Notebook: an 89-residue minibinder against a DUF4279 domain-containing protein

The target was a DUF4279 domain-containing protein from Stenotrophomonas maltophilia. Its chosen site poses a mixed chemical problem. One part is rich in aromatic surface, including Tyr7, Tyr35, Phe57, Phe101, Trp104, Phe105 and Tyr134. Close by lie charged residues: basic Arg12, Lys41, Arg47 and Arg53, and acidic Glu32 and Asp132. A binder must cover the first group without leaving the second unpaired.

Target sequence: MIEKTTYAISLRITHPDMDASLFEGELGLAPEIFYTAGDPKLAGNGREIGGVRKESFWCHAYSIEDGDELEASLDKLVMGLERKKDFLRRIAASGGRAEFFIGWFSSTNSGFVLKSRTLRHLADLDLDLSFDIYPS

Starting binder sequence: MEEVLKEAKKLADKTIKKVSKPGKYKKEFLADDLIGISWDLIEKNPEVDKALKQKMAKEYEKLAKKHKVPLSSKAYKELVKALKKAPFN

This is the structural model for those sequences.
């Protein structure tokens, strides 16, 4: 396979004070990492580094099928969250943020289309899109 | 003496490379991760002085910029502050 464009998608939630340990049960998705506001700061090697987390954070990394276009993947993922609408709206209403976080790498000119239907669906669930784009 | 700096650069390069790839959700935690590896290293090498800690922070800034995930001004200041504290002081 010689793919010149790759991407990754995760669902990320931040919140000023909710207990992030409960988000797995609410969403049915296992977190890659989470912490709750007030938790001691831990580095990736497990070491306490001083201070406390100022907000809750939760992140689930999706497994994406090779060859799927970004739009098709997003459509499937947003449809998979329909039954979690009340929880996602509760996050937004109480000062939190939920987003699909998209890492995008291309070694050449690249792009994609996000269909208006998918955008309306994301908005209905109070989901943002966040892009981290890597230049070549 | 400069062996500690060499090891710090090696560990930092590895750490920074991990977050420079697409979709790495830990990019905003880079400074925290650099503090963690540095404190482990300083704990094992009590001869590390203030000057060497400053060199470590500067090398991390260079490496992060090289890998196109530059530390923000806030993140760099937090890193410098944390290295000065050292664990157990």
């Amino acid at each position: 396979m010689i793919e010149k464009t790759t991407y990754a998608i995760s669902l990320r939630i931040t919140h000023p004070d909710m207990d992030a340990s409960l988000f797995e049960g609410e969403l049915g998705l296992a977190p890659e990492i989470f912490y709750t506001a007030g938790d001691p700061k831990l580095a990736g090697n497990g070491r306490e580094i001083g201070g406390v987390r100022k907000e809750s954070f939760w992140c689930h990394a999706y497994s994406i099928e090779d060859g799927d276009e970004l739009e098709a993947s997003l459509d499937k993922l947003v449809m998979g969250l329909e039954r979690k609408k009340d929880f996602l709206r509760r996050i937004a209403a109480s000062g939190g943020r939920a987003e699909f976080f998209i890492g995008w790498f291309s070694s050449t000119n690249s792009g994609f289309v996000l269909k208006s239907r998918t955008l309306r669906h994301l908005a209905d669930l109070d989901l943002d899109l966040s892009f981290d784009i890597y230049p070549s | 003496m400069e062996e500690v700096l060499k090891e710090a650069k090696k560990l930092a390069d590895k750490t920074i490379k991990k977050v420079s790839k697409p979709g790495k959700y830990k990019k905003e935690f880079l400074a925290d991760d650099l503090i963690g590896i540095s404190w482990d290293l300083i704990e094992k090498n009590p001869e590390v002085d203030k000057a060497l800690k400053q060199k470590m922070a500067k090398e991390y800034e260079k490496l992060a910029k090289k890998h196109k995930v530059p530390l923000s001004s806030k993140a760099y200041k937090e890193l410098v502050k944390a290295l000065k504290k050292a664990p157990f002081n």

In the starting model, the binder's loop between helices 1 and 2 met the aromatic surface: Pro22 lay against the target's Gly103, Phe105 and Tyr134, and Phe29 against its Tyr35 and Phe57. The binder's helix 2 faced the target's basic loop, with Asp32 paired to Lys41 and Arg53, and Asp40 and Glu43 paired to Arg47.

Nothing here was measured: the structures are models, and each verdict on binding is a prediction drawn from a score of the modelled interface. The parent sequence is the best design so far; a trial's replacements were carried forward only if the trial was superior to it.

Trial 1. Ser20→Ala, in the loop after helix 1, was combined with Gly36→Ser in helix 2. The pair was inferior by the score, and the parent sequence stayed. Residue 20 kept only light contact with the target's Tyr134, now also grazing Phe105. Gly36 had made a backbone hydrogen bond to the target's Asn45; Ser36 hydrogen-bonded to Asn45 and, through its backbone, to Arg47. The binder's Glu78 gained a salt bridge with the target's Lys41, while Asp40 lost its hydrogen bond to Asn45. That balance does not explain the result.

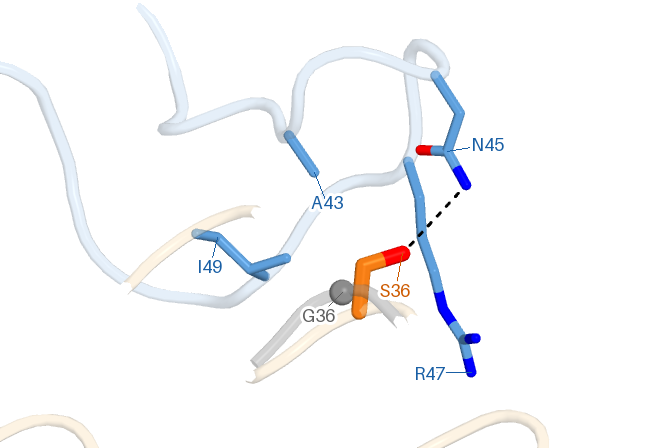
Gly36→Ser near the target's Ala43, Asn45, Arg47 and Ile49, with the old side chain gray, the new one orange and target residues blue. In every panel, a dashed line is a polar contact in that particular model; a bond that most other predictions lack is treated as absent in the text.

Trial 2. Lys24→Tyr and Lys26→Thr, both in the loop, were joined by Glu43→Trp in helix 2. By the score this set was far inferior, and it was dropped. The two lysines had held no steady contact with the target, whereas Glu43 had paired with its Arg47. The model gave no trustworthy placement for the variant, so its new contacts cannot be read. Tryptophan cannot replace glutamate's charge, a possible part of the loss.

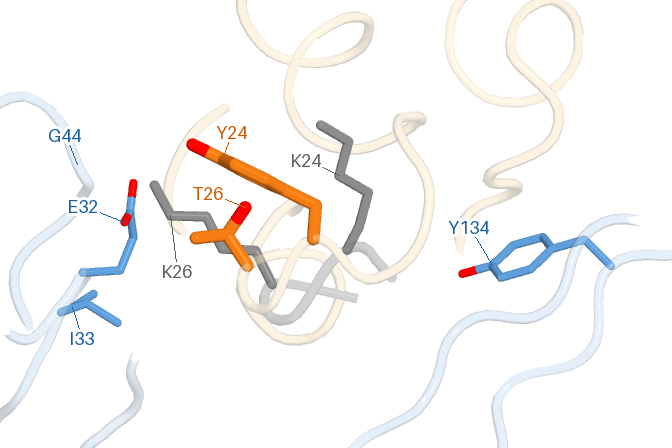
Lys24→Tyr and Lys26→Thr, with the target's Glu32, Ile33, Gly44 and Tyr134.

Trial 3. Two loop replacements were made, Tyr25→Arg and Glu28→Lys. The result was level with the parent sequence by the score, and neither was kept. Tyr25 had grazed the target's Arg12 and Glu32; Arg25 grazed Ile33, Ala43 and Gly44 instead. Lys28 still touched Arg12 lightly, and now Tyr35 and Phe57 too. Phe29 gained packing on Ile33, but Lys21 lost its backbone hydrogen bond to Tyr134, and Pro22 lost its packing on Gly103 and Tyr134. Gains and losses may roughly have cancelled.

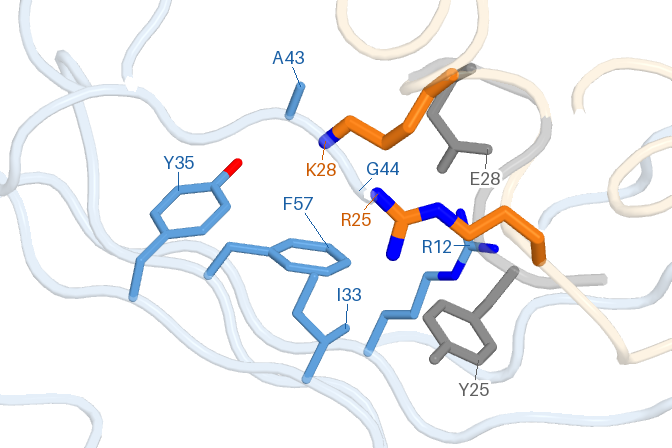
Tyr25→Arg and Glu28→Lys, the parent binder laid onto the new pose, with the target's Arg12, Ile33, Tyr35, Ala43, Gly44 and Phe57.

Trial 4. Ser20→Ile and Glu28→Asn were made in the same loop. Together they were inferior by the score, so the parent sequence was unchanged. Both original residues had touched the target only lightly, Ser20 at Tyr134 and Glu28 at Arg12; their replacements held no steady contact. The binder's Lys21 and Pro22 lost the same contacts as in trial 3, where the score had not moved, so those losses alone do not account for this result.

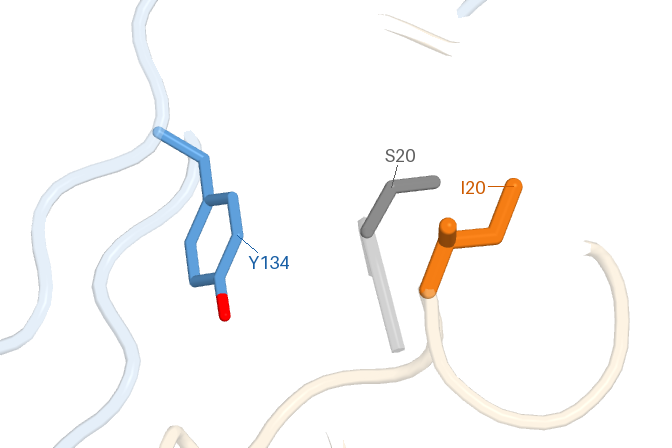
Ser20→Ile, with the target's Tyr134.

Trial 5. Asp32→Leu and Glu43→Asn altered two acidic positions on helix 2. The double replacement proved inferior by the score and was not retained. Asp32 had paired with the target's Lys41 and Arg53 and rested on Ile49; Leu32 had no steady contact. The binder also settled in a different pose, where Asn43 hydrogen-bonded to Ser10, made a backbone hydrogen bond to Arg12 and lay on Phe101. Removing two negative charges that faced basic residues probably weakened the original arrangement, though the trial cannot separate them.

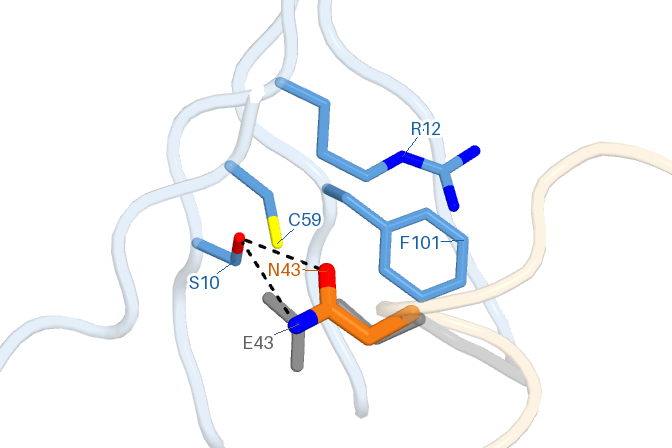
Glu43→Asn, the parent binder laid onto the new pose, with the target's Ser10, Arg12, Cys59 and Phe101.

Trial 6. Ser20→Glu, in the loop, was tried alone. It was inferior by the score, and serine stayed. The light touch on the target's Tyr134 disappeared, Glu20 found no steady contact of its own, and the neighboring Lys21 lost its backbone hydrogen bond to Tyr134. A likely reading is that the added charge gained no partner to repay it.

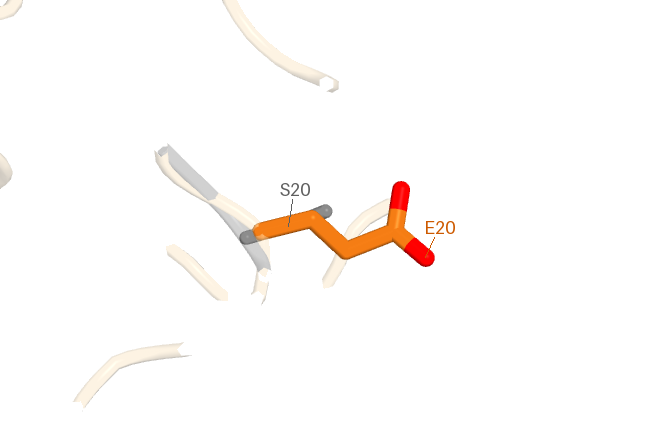
Ser20→Glu, the parent binder laid onto the new pose, with no target residue close enough to be drawn.

Trial 7. Pro22→Met and Phe29→Tyr changed two loop residues that lay against the target's aromatic surface. This pair was far inferior by the score, and both originals remained. Pro22 had covered Gly103, Phe105 and Tyr134, and Phe29 had covered Tyr35 and Phe57. No reliable pose emerged for the variant, so the contacts cannot say which replacement did the harm, or why.

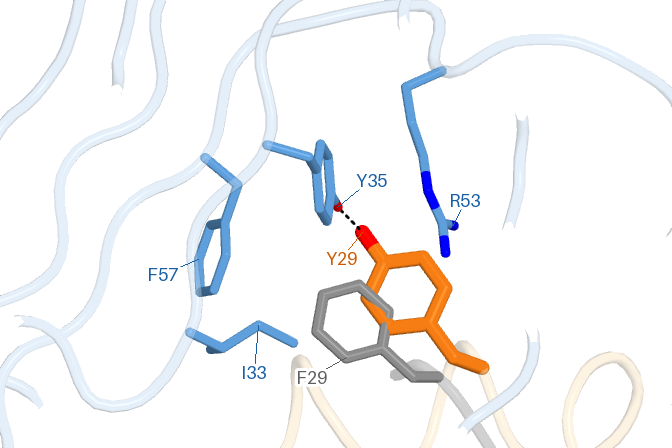
Phe29→Tyr, with the target's Ile33, Tyr35, Arg53 and Phe57.

Trial 8. Lys26→Asn in the loop accompanied Ile37→Val in helix 2. The score showed no clear difference, and the parent sequence was kept. Residue 26 had no steady contact before or after, and residue 37 merely brushed the target's Asn45 in both versions. Pro22 lost its packing on Gly103. Small changes at positions with so little contact might be expected to matter little.

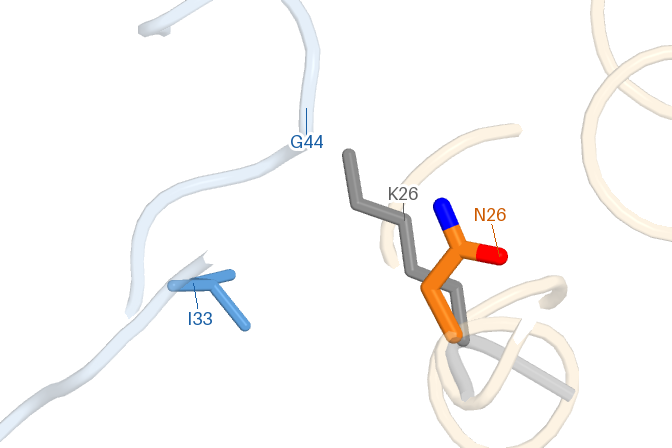
Lys26→Asn, with the target's Ile33 and Gly44.

Trial 9. Glu43→Gln, on helix 2, was a single replacement. It came out inferior by the score, leaving glutamate in place. Glu43 had formed a salt bridge with the target's Arg47; Gln43 kept a hydrogen bond to that arginine but had no charge to offer, which plausibly weakened the contact. Tyr134 also lost the backbone hydrogen bond from the binder's Lys21 and the packing of its Pro22.

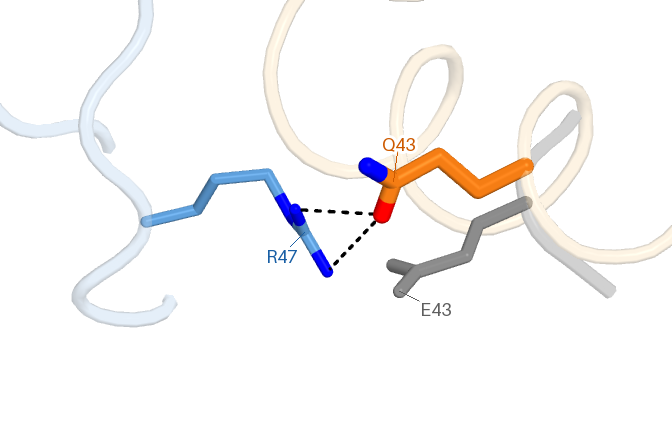
Glu43→Gln, with the target's Arg47.

Trial 10. Gly23→Ile in the first loop was paired with Val48→Lys in the loop after helix 2. The combination was inferior by the score and went no further. Gly23 had lightly touched the target's Ala8, Phe101, Gly103 and Tyr134; Ile23 touched only Ala8. Residue 48 had no steady contact either way. Phe29 gained packing on Ile33, but Tyr134 lost contacts from Lys21 and Pro22. The bulk of isoleucine may have suited this close-fitting spot poorly.

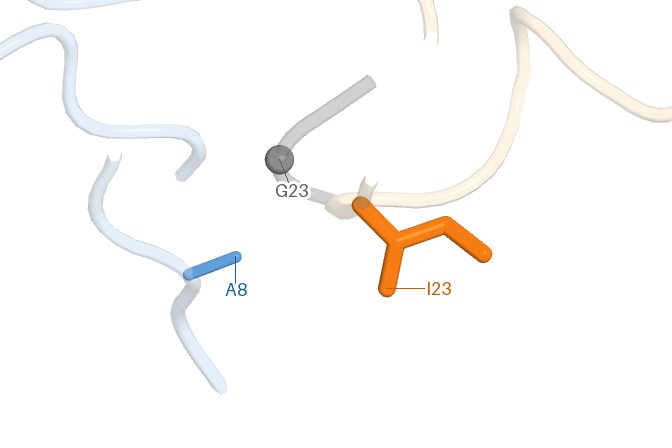
Gly23→Ile, the parent binder laid onto the new pose, with the target's Ala8.

Trial 11. Lys21→Val in the loop was made with Glu43→Asp in helix 2. The variant stood level with the parent sequence by the score, so neither was adopted. Val21 lost the backbone hydrogen bond to the target's Tyr134, yet Asp43 preserved the salt bridge with Arg47. Keeping the negative charge at position 43 may have helped to hold the score steady.

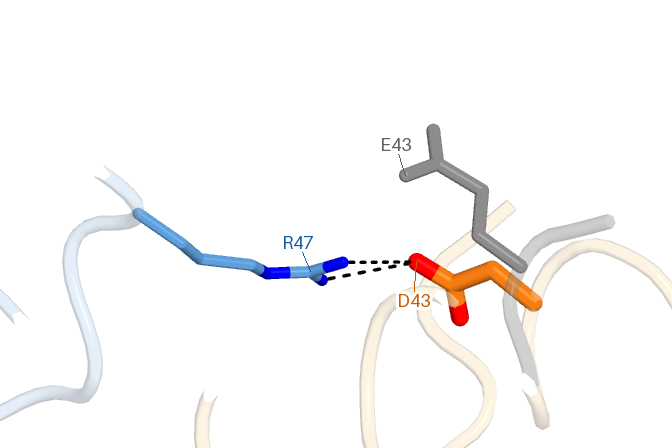
Glu43→Asp, with the target's Arg47.

Trial 12. Tyr25→Leu in the loop was combined with Asp40→Trp in helix 2. By the score the pair was far inferior, and it was discarded. Tyr25 had made only light contact with the target's Arg12 and Glu32, but Asp40 had hydrogen-bonded to Asn45 and paired with Arg47. The variant had no dependable modelled pose. Tryptophan's lack of negative charge opposite Arg47 is one plausible cause, not an isolated one.

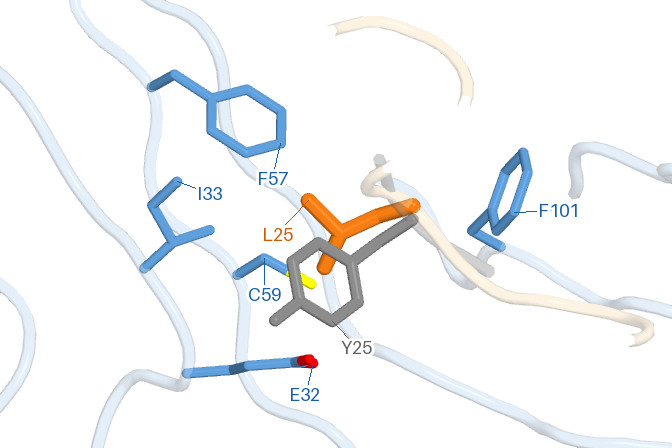
Tyr25→Leu, with the target's Glu32, Ile33, Phe57, Cys59 and Phe101.

Trial 13. Tyr25→Arg and Lys26→Val in the loop were joined by Asp40→Asn in helix 2. The three together were inferior by the score, and the parent sequence held. Arg25 grazed the target's Ile33, Ala43 and Gly44, and Val26 grazed Arg12 and Phe57. Asn40 kept a hydrogen bond to Arg47 but lost the salt bridge and the bond to Asn45. Lys21 and Pro22 again lost contacts with Tyr134. The missing charge at position 40 probably contributed, but its share is unknown.

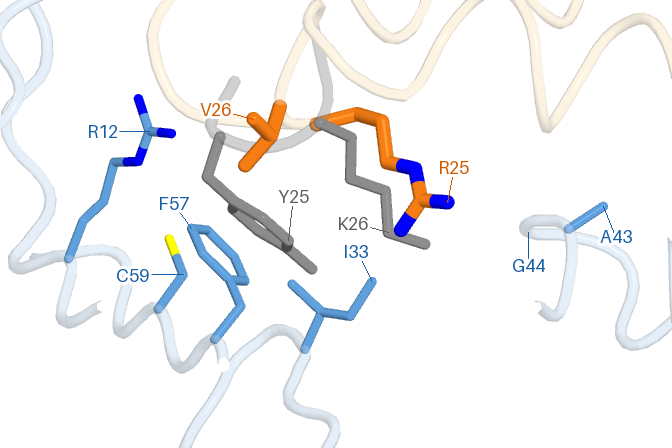
Tyr25→Arg and Lys26→Val, the parent binder laid onto the new pose, with the target's Arg12, Ile33, Ala43, Gly44, Phe57 and Cys59.

Trial 14. Asp32→Glu, near the start of helix 2, was made alone. It was superior by the score, and Glu32 entered the parent sequence. The longer acid still lay on the target's Ile49 and paired with Arg53, though the salt bridge to Lys41 was gone. The contact list is therefore no richer than before; the extra length may simply suit this charged spot better.

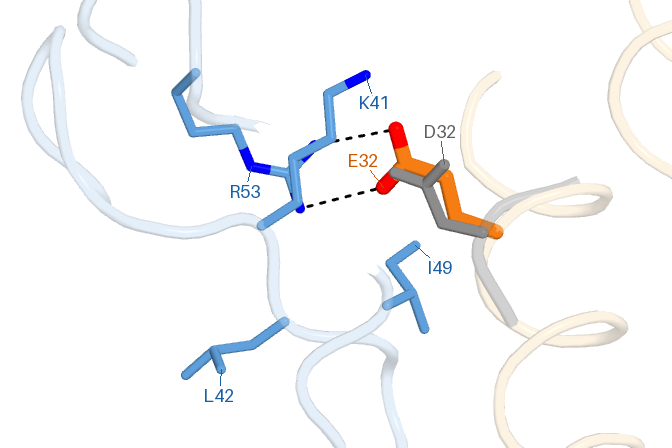
Asp32→Glu, with the target's Lys41, Leu42, Ile49 and Arg53.

Trial 15. Lys27→Arg in the loop was paired with Trp39→Tyr in helix 2. The pair was superior by the score, and both joined the parent sequence. Arg27 kept the salt bridge with the target's Asp132 and added packing on Tyr134. Tyr39, like Trp39, rested on Arg47 and Ile49. The added contact at position 27 may have helped, but the two replacements were not tested apart.

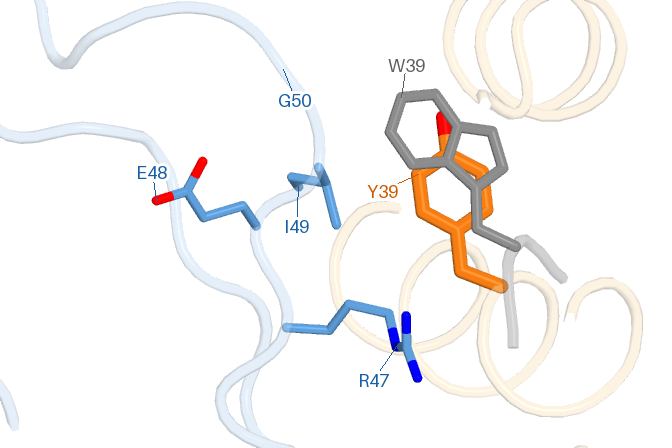
Trp39→Tyr, with the target's Arg47, Glu48, Ile49 and Gly50.

Trial 16. Three loop replacements were made: Tyr25→Phe, Lys26→Asn and Glu28→Gln. As a set they were superior by the score, and all three were carried forward. Phe25 gave up a faint contact with the target's Glu32. In this parent Lys26 had lain on Phe101, while Asn26 lay on Arg12; Gln28 exchanged a salt bridge with Arg12 for a hydrogen bond. Lys68 gained packing on Pro135, and Lys24 lost its packing on Ala61. These exchanges do not show which replacement mattered.

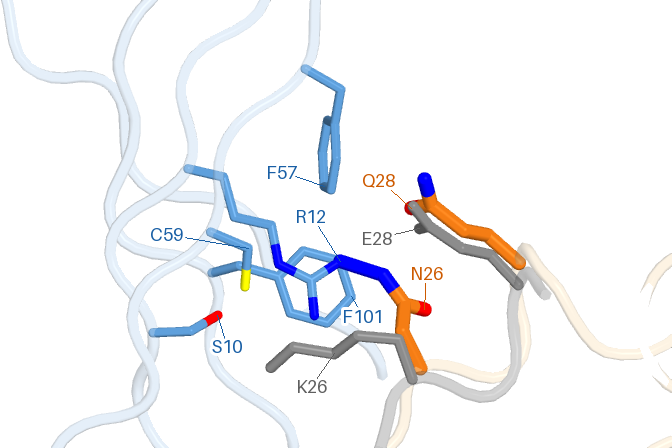
Lys26→Asn and Glu28→Gln, with the target's Ser10, Arg12, Phe57, Cys59 and Phe101.

Trial 17. Pro22→Ala, in the loop, was tried alone. It was inferior by the score, and proline was retained. In the current parent, Pro22 covered the target's Tyr7, Gly103, Trp104, Phe105 and Tyr134; Ala22 only skimmed Phe105. Gln28 also lost its hydrogen bond to Arg12, and Lys68 its packing on Pro135. The smaller side chain probably left too much of the aromatic surface uncovered.

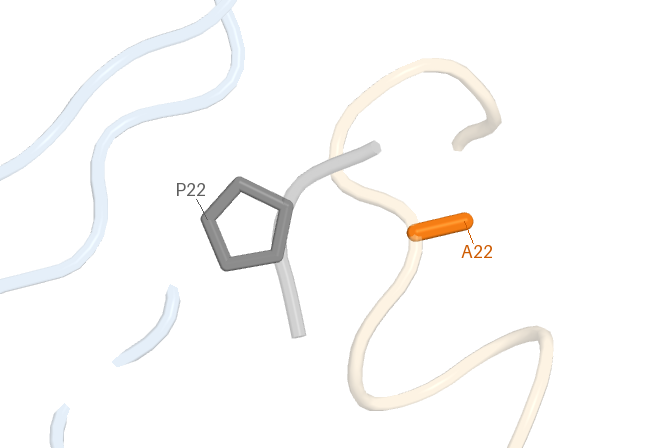
Pro22→Ala, the parent binder laid onto the new pose, with no target residue close enough to be drawn.

Trial 18. Glu32→Phe and Asp40→Tyr in helix 2 were combined with Phe88→Asn near the end of the chain. The triple replacement was far inferior by the score, and the parent sequence stood. Glu32 had rested on the target's Ile49 and paired with Arg53, Asp40 had bonded to Asn45 and Arg47, and Phe88 had lain on Arg47. The variant could not be placed with any certainty. Loss of two acids facing basic residues is a reasonable partial explanation.

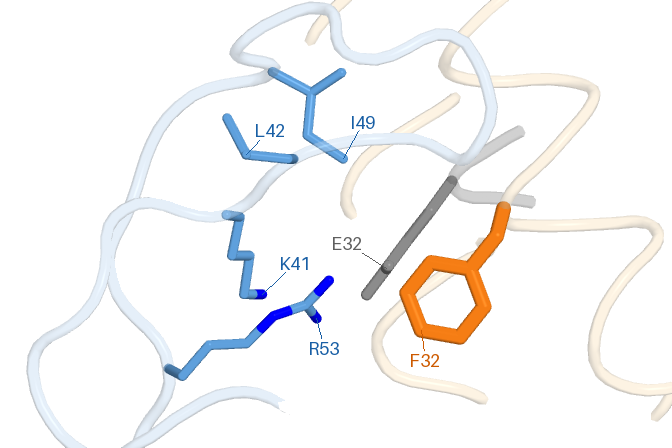
Glu32→Phe, the variant laid onto the parent's pose, with the target's Lys41, Leu42, Ile49 and Arg53.

The best design overall was therefore the one from trial 16, carrying Phe25, Asn26, Arg27, Gln28, Glu32 and Tyr39. It was far superior to the starting design by the score, with a confidently modelled interface.

Final binder sequence: MEEVLKEAKKLADKTIKKVSKPGKFNRQFLAEDLIGISYDLIEKNPEVDKALKQKMAKEYEKLAKKHKVPLSSKAYKELVKALKKAPFN

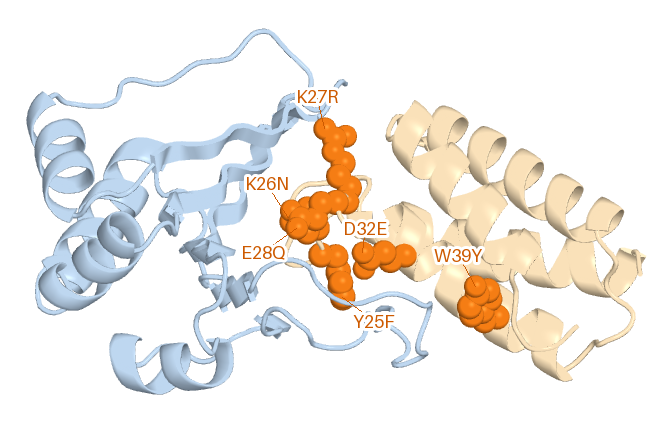
The whole final complex, target pale blue and binder pale orange, with side chains that differ from the start shown as orange spheres.

What this target wants, as far as the predictions show, is a binder that does two jobs. Its loop should cover the aromatic surface. Pro22 is the best-supported position there: alanine alone was inferior, and methionine failed in company with Phe29→Tyr. Phe29, which lay on the target's Ile33, Tyr35 and Phe57, is worth keeping, though it was never tested alone. A basic residue at 27 suits Asp132; arginine was favored, but only together with Tyr39.

Helix 2 should present acids to the target's basic loop. At 32, glutamate was favored over aspartate in a direct test, and the sets containing leucine or phenylalanine there were inferior. At 43, glutamine alone was inferior, while aspartate, tested with Lys21→Val, held level. Asp40 also deserves to stay, since every set that replaced it lost ground, though never in isolation. An aromatic at 39 can rest on Arg47 and Ile49.

The predictions advise against uncharged replacements at 32, 40 and 43, and against glutamate at 20. Isoleucine at 23 is doubtful, having been tested only with Val48→Lys. Phe25, Asn26 and Gln28 are favored as a set, with no single one proven. Finally, the backbone hydrogen bond from Lys21 to Tyr134 is a poor guide by itself: it vanished in level trials as well as inferior ones.